# Substitutions in a minibinder against a Bacillales general stress protein

The site on this general stress protein from Bacillales posed a mixed chemical problem: aromatic side chains to be covered lay among backbone groups needing hydrogen bonds and charges of both signs.

Target sequence: MNEQKIAKKVNEVLEGNRVGTLATVVNNKPHSRYMTFFSDEEGIALYTPTNINTHKAEEIEANPNVHVLLGYSGEGYGDQYLELSGTAVLRTGDQLKGRIWNDHMKEWFDGPNDPEYVVLEITPNEIRFMNEGEETPQTVQL

Starting 73-residue binder: QQEYEEDFASFIAQQMMRMFMRLFREFFGEDEEEDGSSSEELEELYERALYAMMYFPDFDEDEIALLLRRLRR

Predicted starting complex, target first:
Amino acid sequence: MNEQKIAKKVNEVLEGNRVGTLATVVNNKPHSRYMTFFSDEEGIALYTPTNINTHKAEEIEANPNVHVLLGYSGEGYGDQYLELSGTAVLRTGDQLKGRIWNDHMKEWFDGPNDPEYVVLEITPNEIRFMNEGEETPQTVQL
Amino acid sequence: QQEYEEDFASFIAQQMMRMFMRLFREFFGEDEEEDGSSSEELEELYERALYAMMYFPDFDEDEIALLLRRLRR
């Protein structure tokens, strides 16, 4: 499965539910929270605007390994969702911050140049697609 | 597509609103008399917080606390 096809499948899951869990590792223990995720339509990475002054930002700087559970809506059995193992990087460059910036974020940050606004970029190394047709899980190594 | 997003947003708001309301009350207090804040001022802060959560849901406690601190400015 090529990256373009993988990106399409990820976007299909996100269209159903953009809120998912991000799990980080702290002292060899998982810690998770619900957050909103975005994709770059041409790539397979996930993005989530993040305040640099959060515990999750510190956790990721210490250990970049993360896991994402995304897509389940609660409508019943058969909801499409994915499990994603990957590595996270806090991105501070103005180009990416500007590209991800949405004016609806104005209550969270002072604008795309707010020094507290960073973009968490998650690069998958394994994605498991659930309830995606009759074969499940469909596991993709990257 | 918009219909699914609205249904999901309503579901998420219901499931996570209890945590948000708890943090909001803890941060701004229920006792309006302490700092002289008017109910009108608190209503505006609540509406801005709702706007933030409706258009950009984030249920990380650190993010919510930072949002609320920013609204106080």

All structures and outcomes came from comparing computed models, and none was measured. Initially, the binder's helix 2 met target H104, E107 and W108, the following loop crossed target Y34 and T36, and helix 3 ran from target H55 to D110. Each trial modified the template, meaning the best design so far, which changed only where stated.

## Trial 1: Q1E+Y51S+P57N+R70N

This variant was predicted to be a far weaker binder than the template. Y51 had contacted target H104, P57 target V19 and T36, and R70 target D110 and nearby backbone. The variant could not be placed reliably, so its contacts were unknown.

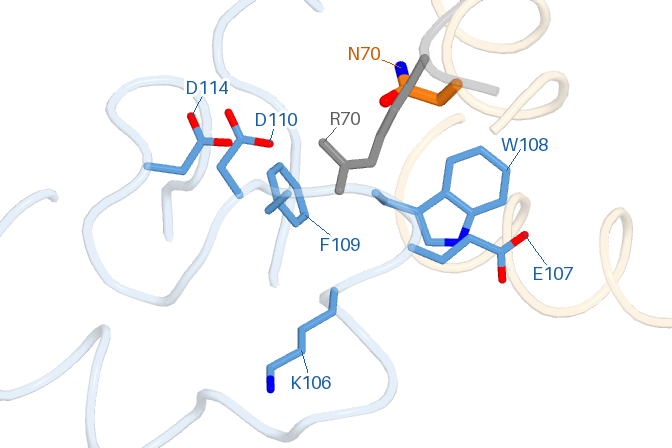
R70N near target W108 and D110, with the old side chain gray, the new one orange and target residues blue. Dashes in these pictures mark polar contacts in a single prediction; the discussion ignores those that don't recur across predictions.

## Trial 2: F8H+P57L+F59W+L66M

Incorporating these substitutions sharply reduced predicted affinity, and no dependable binding mode emerged. P57 and F59 had made backbone hydrogen bonds to target T36 and Y34, which a reshaped loop might not have sustained.

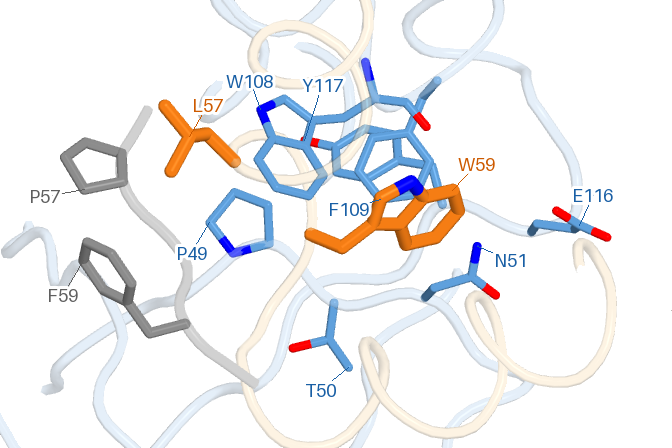
P57L+F59W, laid onto the earlier design's pose, near target P49 and W108.

## Trial 3: F8H+F59L+L66F

With these changes, binding was expected to be much poorer. F59 had rested on target Y34, and L66 on target N51 and N53. Although P57 was retained, the binder's placement was uncertain, leaving the cause unresolved.

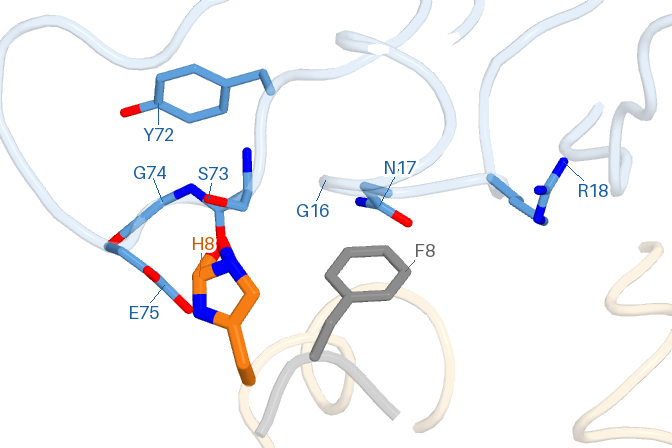
F8H near target N17, Y72 and S73.

## Trial 4: F11M+M16L+R70W

Engineered into the template, this set greatly loosened modelled binding and gave no reliable complex. Tryptophan could not reproduce the salt bridge from R70 to target D110, a plausible cost, though M16 against target Y34 also changed.

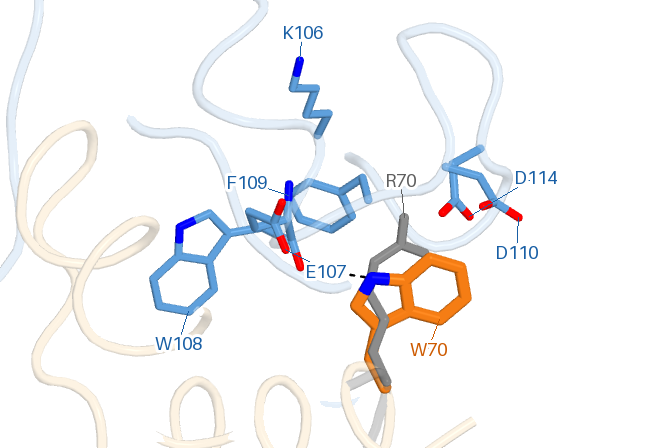
R70W near target W108, F109 and D110.

## Trial 5: M16D+D58M+D60Y+L67R

The computed effect was strongly unfavorable, with no trustworthy geometry. The set removed the charge that paired D60 with target R33 and K56. It also put charges where M16 and L67 had covered target Y34 and W108, probably a poor match for those rings.

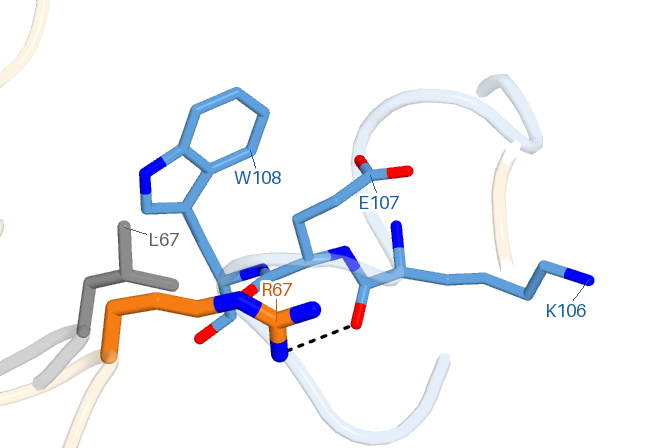
L67R near target E107 and W108.

## Trial 6: Y55T+D58N+D62S+L67Y

Set against the template, this variant was a weaker predicted binder. All four positions kept their packing partners, but S62 retained only the hydrogen bond to the backbone of target H55, losing that to its side chain. Binder P57 also lost a backbone bond to target T36.

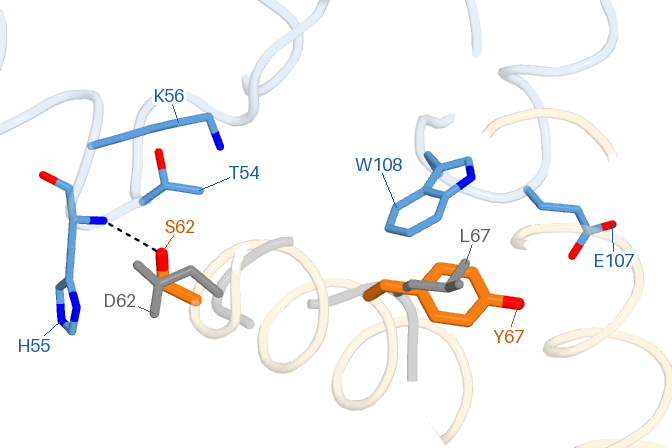
D62S+L67Y with target H55, E107 and W108.

## Trial 7: F59Y+D62K+E63Q

Introducing these substitutions cut predicted affinity severely and left the binding mode undefined. D62 had hydrogen-bonded to target H55, and E63 had paired with target K56. Reversing one charge and neutralizing the other probably suited this basic patch poorly.

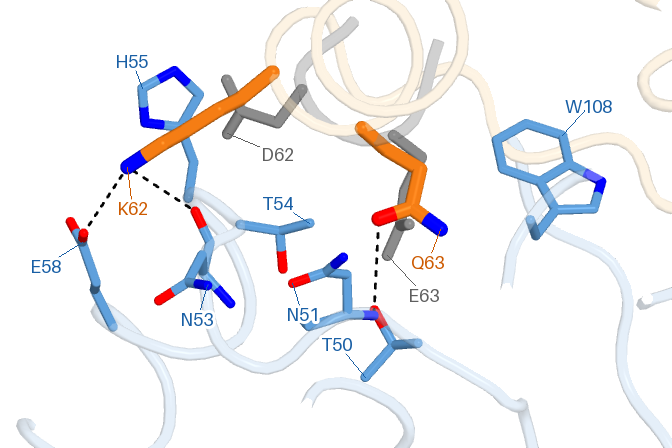
D62K+E63Q near target N51, T54 and H55.

## Trial 8: D7P+D58T+F59T

With this set in place, binding was expected to be better, and the variant became the template. Both threonines added hydrogen bonds to the backbone of target Y34, while T58 still touched target W108 and T59 target Y34. Their hydroxyls apparently suited the exposed strand, although binder P57 lost a backbone bond to target T36. P7 made no persistent contact.

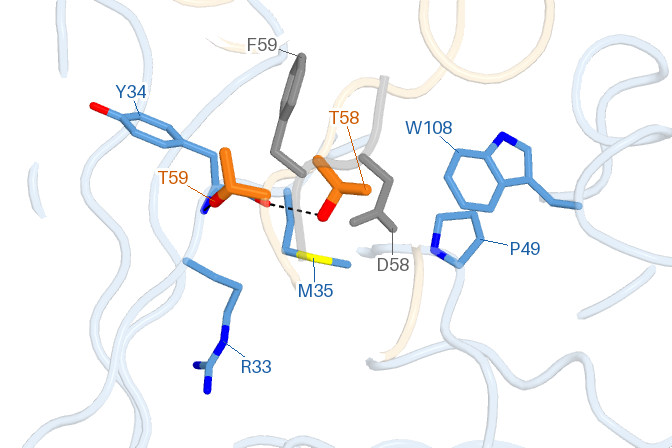
D58T+F59T with target Y34 and W108.

## Trial 9: E6T+L50D+E63D

Built into the template, these substitutions roughly preserved modelled binding and were not retained. The shorter D63 lost contact with target N51 and T54 but kept the salt bridge to target K56. T6 reached target E75, and D50 stayed out of the interface.

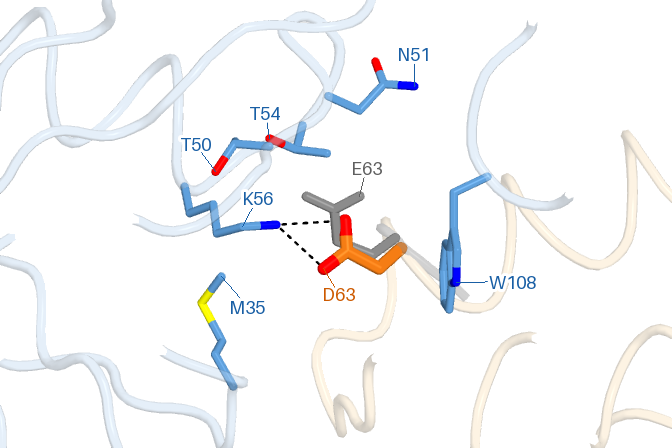
E63D with target N51, T54 and K56.

## Trial 10: S10E+F11Y+I12V+D60A

The predicted effect on binding was unfavorable. A60 still touched target R33, but the salt bridges to target R33 and K56 were gone. This seemed the likeliest cause, since V12 still met target Y34 and positions 10 and 11 made no lasting contact.

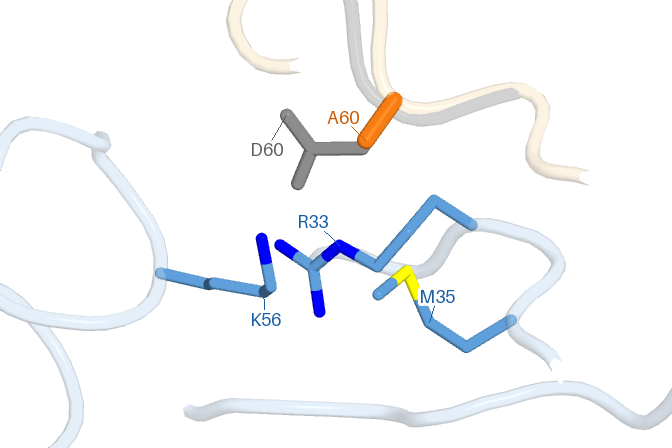
D60A with target R33 and K56.

## Trial 11: M16I+T59V+L71H

This variant was modelled as a far weaker binder than the template. Valine resembles threonine in shape but lacks its hydroxyl, and V59 lost both hydrogen bonds to target Y34. Position 16 also lost target V19. New bonds from H71 to target E107 evidently did not compensate.

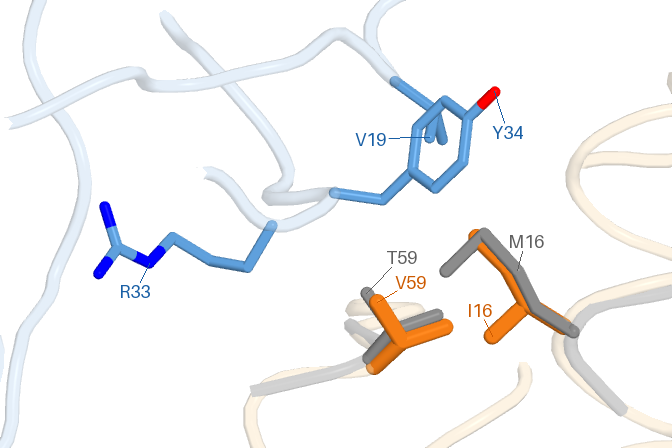
M16I+T59V with target V19, R33 and Y34.

## Trial 12: Y55L+D62E+L66P

Incorporating this set lowered predicted affinity. L55 and E62 kept the earlier contacts, whereas P66 left target N53 and only grazed target N51. Proline may also have distorted helix 3. Elsewhere, binder Y51 lost its hydrogen bond to target H104.

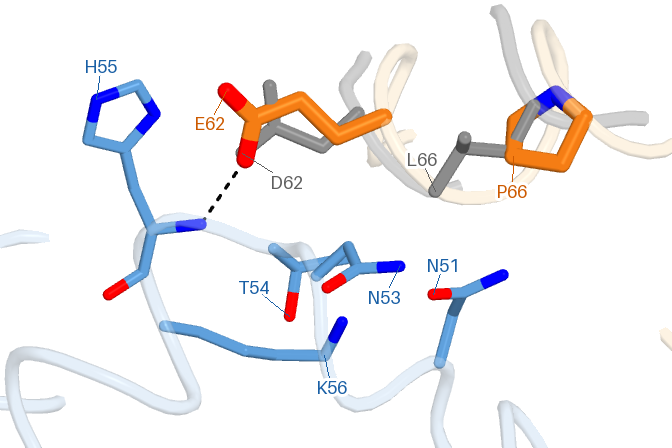
D62E+L66P with target N51, N53 and H55.

## Trial 13: F11H+I12F+R48E+E63A

Once these changes were made, binding was expected to be poorer. R48E turned a salt bridge with target E107 into a close approach of like charges, and E63A removed the pairing with target K56. Either could have contributed, as could the lost bridge between binder D60 and target R33.

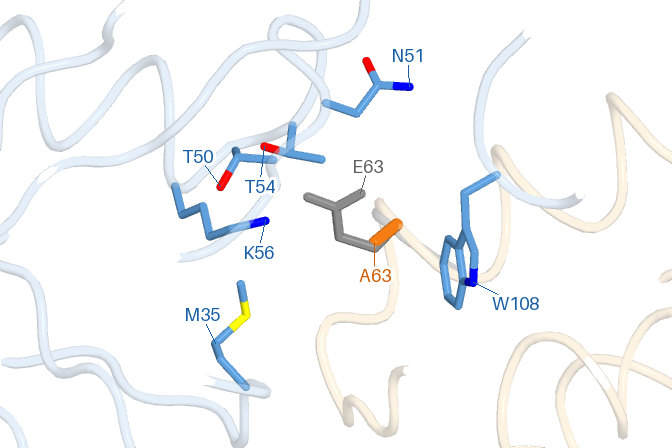
E63A with target N51, T54 and K56.

## Trial 14: Y51A+F56V+R73Y

Engineered into the template, these substitutions loosened computed binding. A51 no longer reached target H104 or K106, the small V56 lost target N102, H104 and M105, and Y73 gave up the salt bridge to target D110. No single loss could be held responsible.

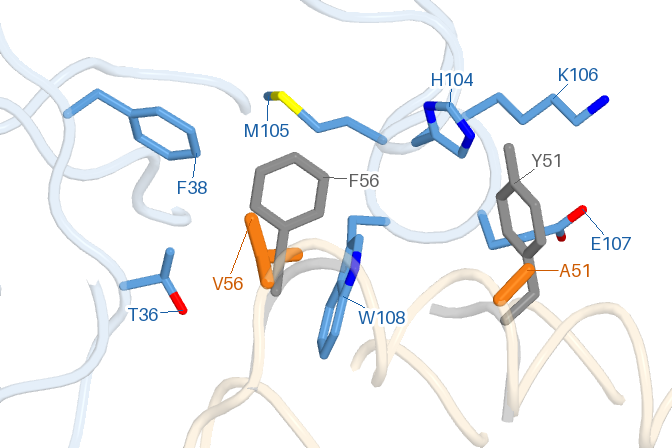
Y51A+F56V with target F38, H104 and W108.

## Trial 15: F8Y+R70M+L71K

The modelled effect was strongly unfavorable. M70 still lay against target W108 and F109 but lost arginine's salt bridge to target D110 and its hydrogen bonds to the neighboring backbone. A new bridge from K71 to target E107 was apparently no replacement for that network.

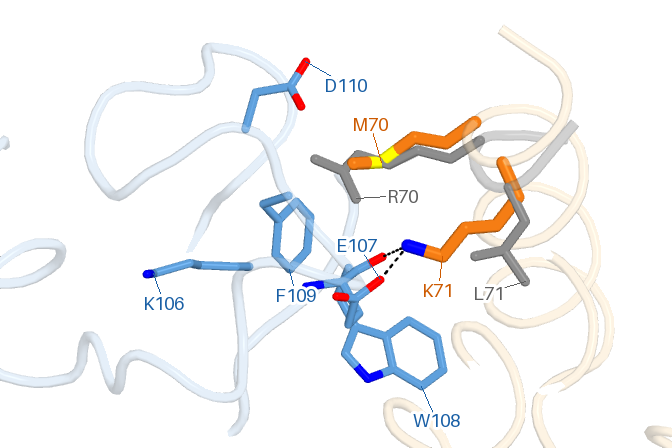
R70M+L71K with target E107, F109 and D110.

## Trial 16: F8L+A52S+F56Y+L67F

Compared with the template, this variant was predicted to bind more weakly. S52 lost the backbone hydrogen bond to target W108, Y56 lost target T36 and N102, and F67 gained no partners. Extra bulk around the target tryptophan may have fitted poorly.

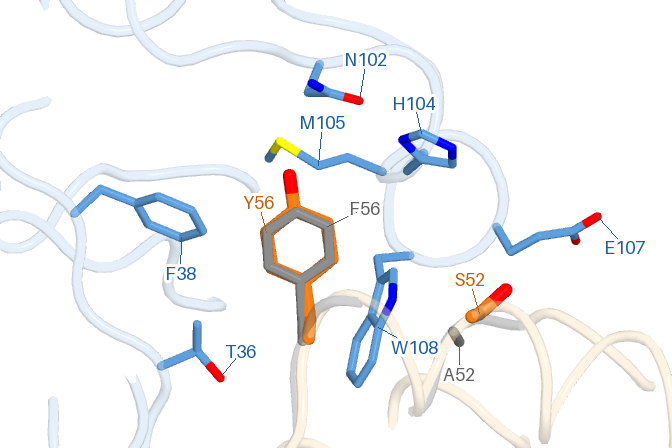
A52S+F56Y with target T36, F38 and W108.

## Trial 17: M16A+E30V+F56M+E63D

Incorporating these substitutions boosted predicted affinity, and all four entered the template. M56 traded target N102 and H104 for P49, perhaps because its flexible chain fitted the largely nonpolar pocket. D63 kept the bridge to target K56 and touched target W108, though E63D had also appeared in a neutral trial. A16 withdrew from target V19 and Y34 while binder I12 gained target V19. V30 made no stable contact.

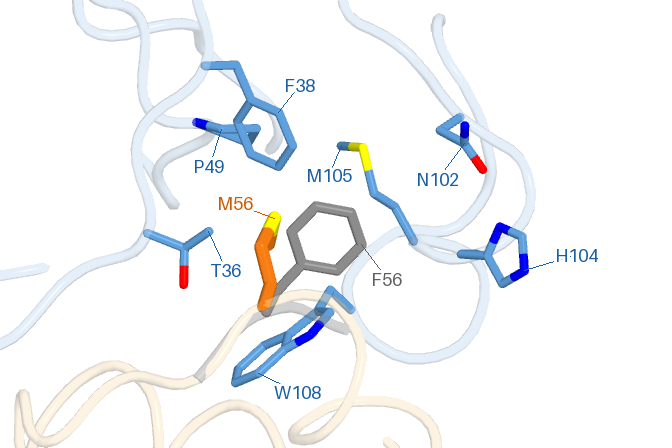
F56M with target F38, P49 and W108.

## Trial 18: E6T+A13I+L66N

With these changes, binding was expected to be better, and they were carried forward. N66 stayed against target N51 and added a hydrogen bond to the backbone of target N53, which leucine's side chain could not offer. T6 settled on target S73, and binder P7 and F8 gained contacts along the same loop. I13 made none, and the individual contributions were not separable.

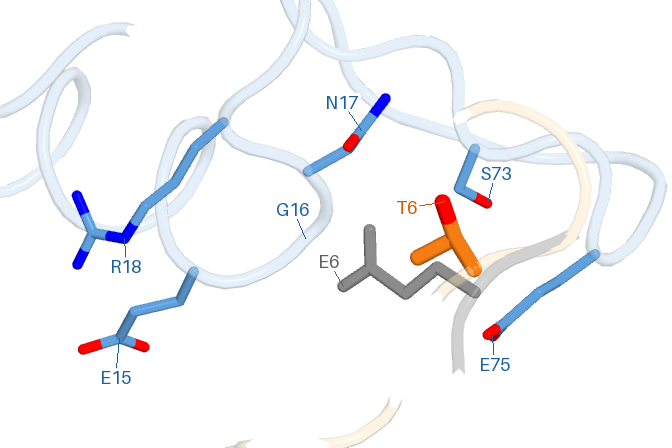
E6T with target N17, S73 and E75.

## Trial 19: Y4H+F8A+I12F+L67Y

Built into the template, this set loosened predicted binding. A8 kept the backbone bond to target S73 but lost the ring's contacts with target V19 and Y34. That loss may have outweighed F12 reaching target N17 and Y67 hydrogen-bonding to target E107.

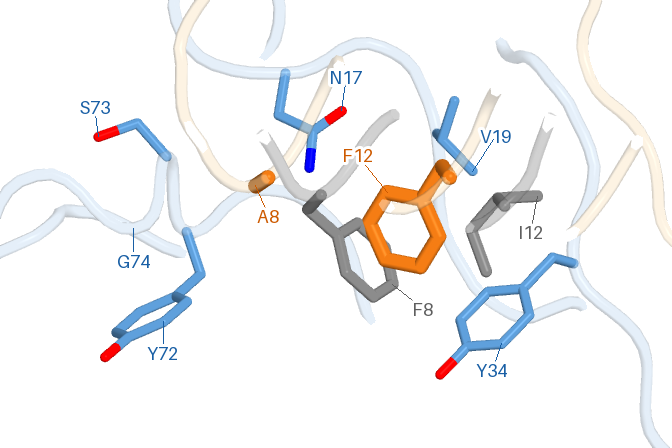
F8A+I12F with target V19, Y34 and S73.

## The best design and what the predictions favored

The best design came from trial 18 and carried E6T+D7P+A13I+M16A+E30V+F56M+D58T+F59T+E63D+L66N. Its interface was confidently modelled, and its predicted binding far exceeded that of the start.

Final sequence: QQEYETPFASFIIQQAMRMFMRLFREFFGVDEEEDGSSSEELEELYERALYAMMYMPTTDEDDIANLLRRLRR

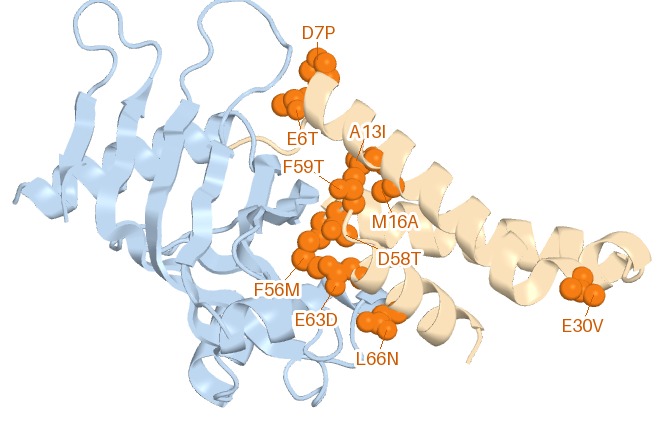
The final complex, with the target pale blue, the binder pale orange and side chains differing from the start as orange spheres.

Because substitutions were always combined, preferences at single positions remained inferences. The predictions favored a binder loop with flexible, nonpolar M56 beside target F38 and W108, followed by P57 and two threonines bonding to the backbone of target Y34. Binder F8 and I12 covered target V19 and Y34, A52 and L67 fitted against target W108, and Y51 and Y55 met target H104.

The predictions also favored complementary polar groups: binder D60 and D63 at the basic patch of target R33 and K56, D62 at target H55, N66 at target N53, R48 at target E107, and especially R70 at target D110 and the adjacent backbone. They disfavored sets that removed or reversed these charges, replaced P57, shrank Y51, enlarged L67, put proline in helix 3 or exchanged the hydroxyl of T59 for a methyl group.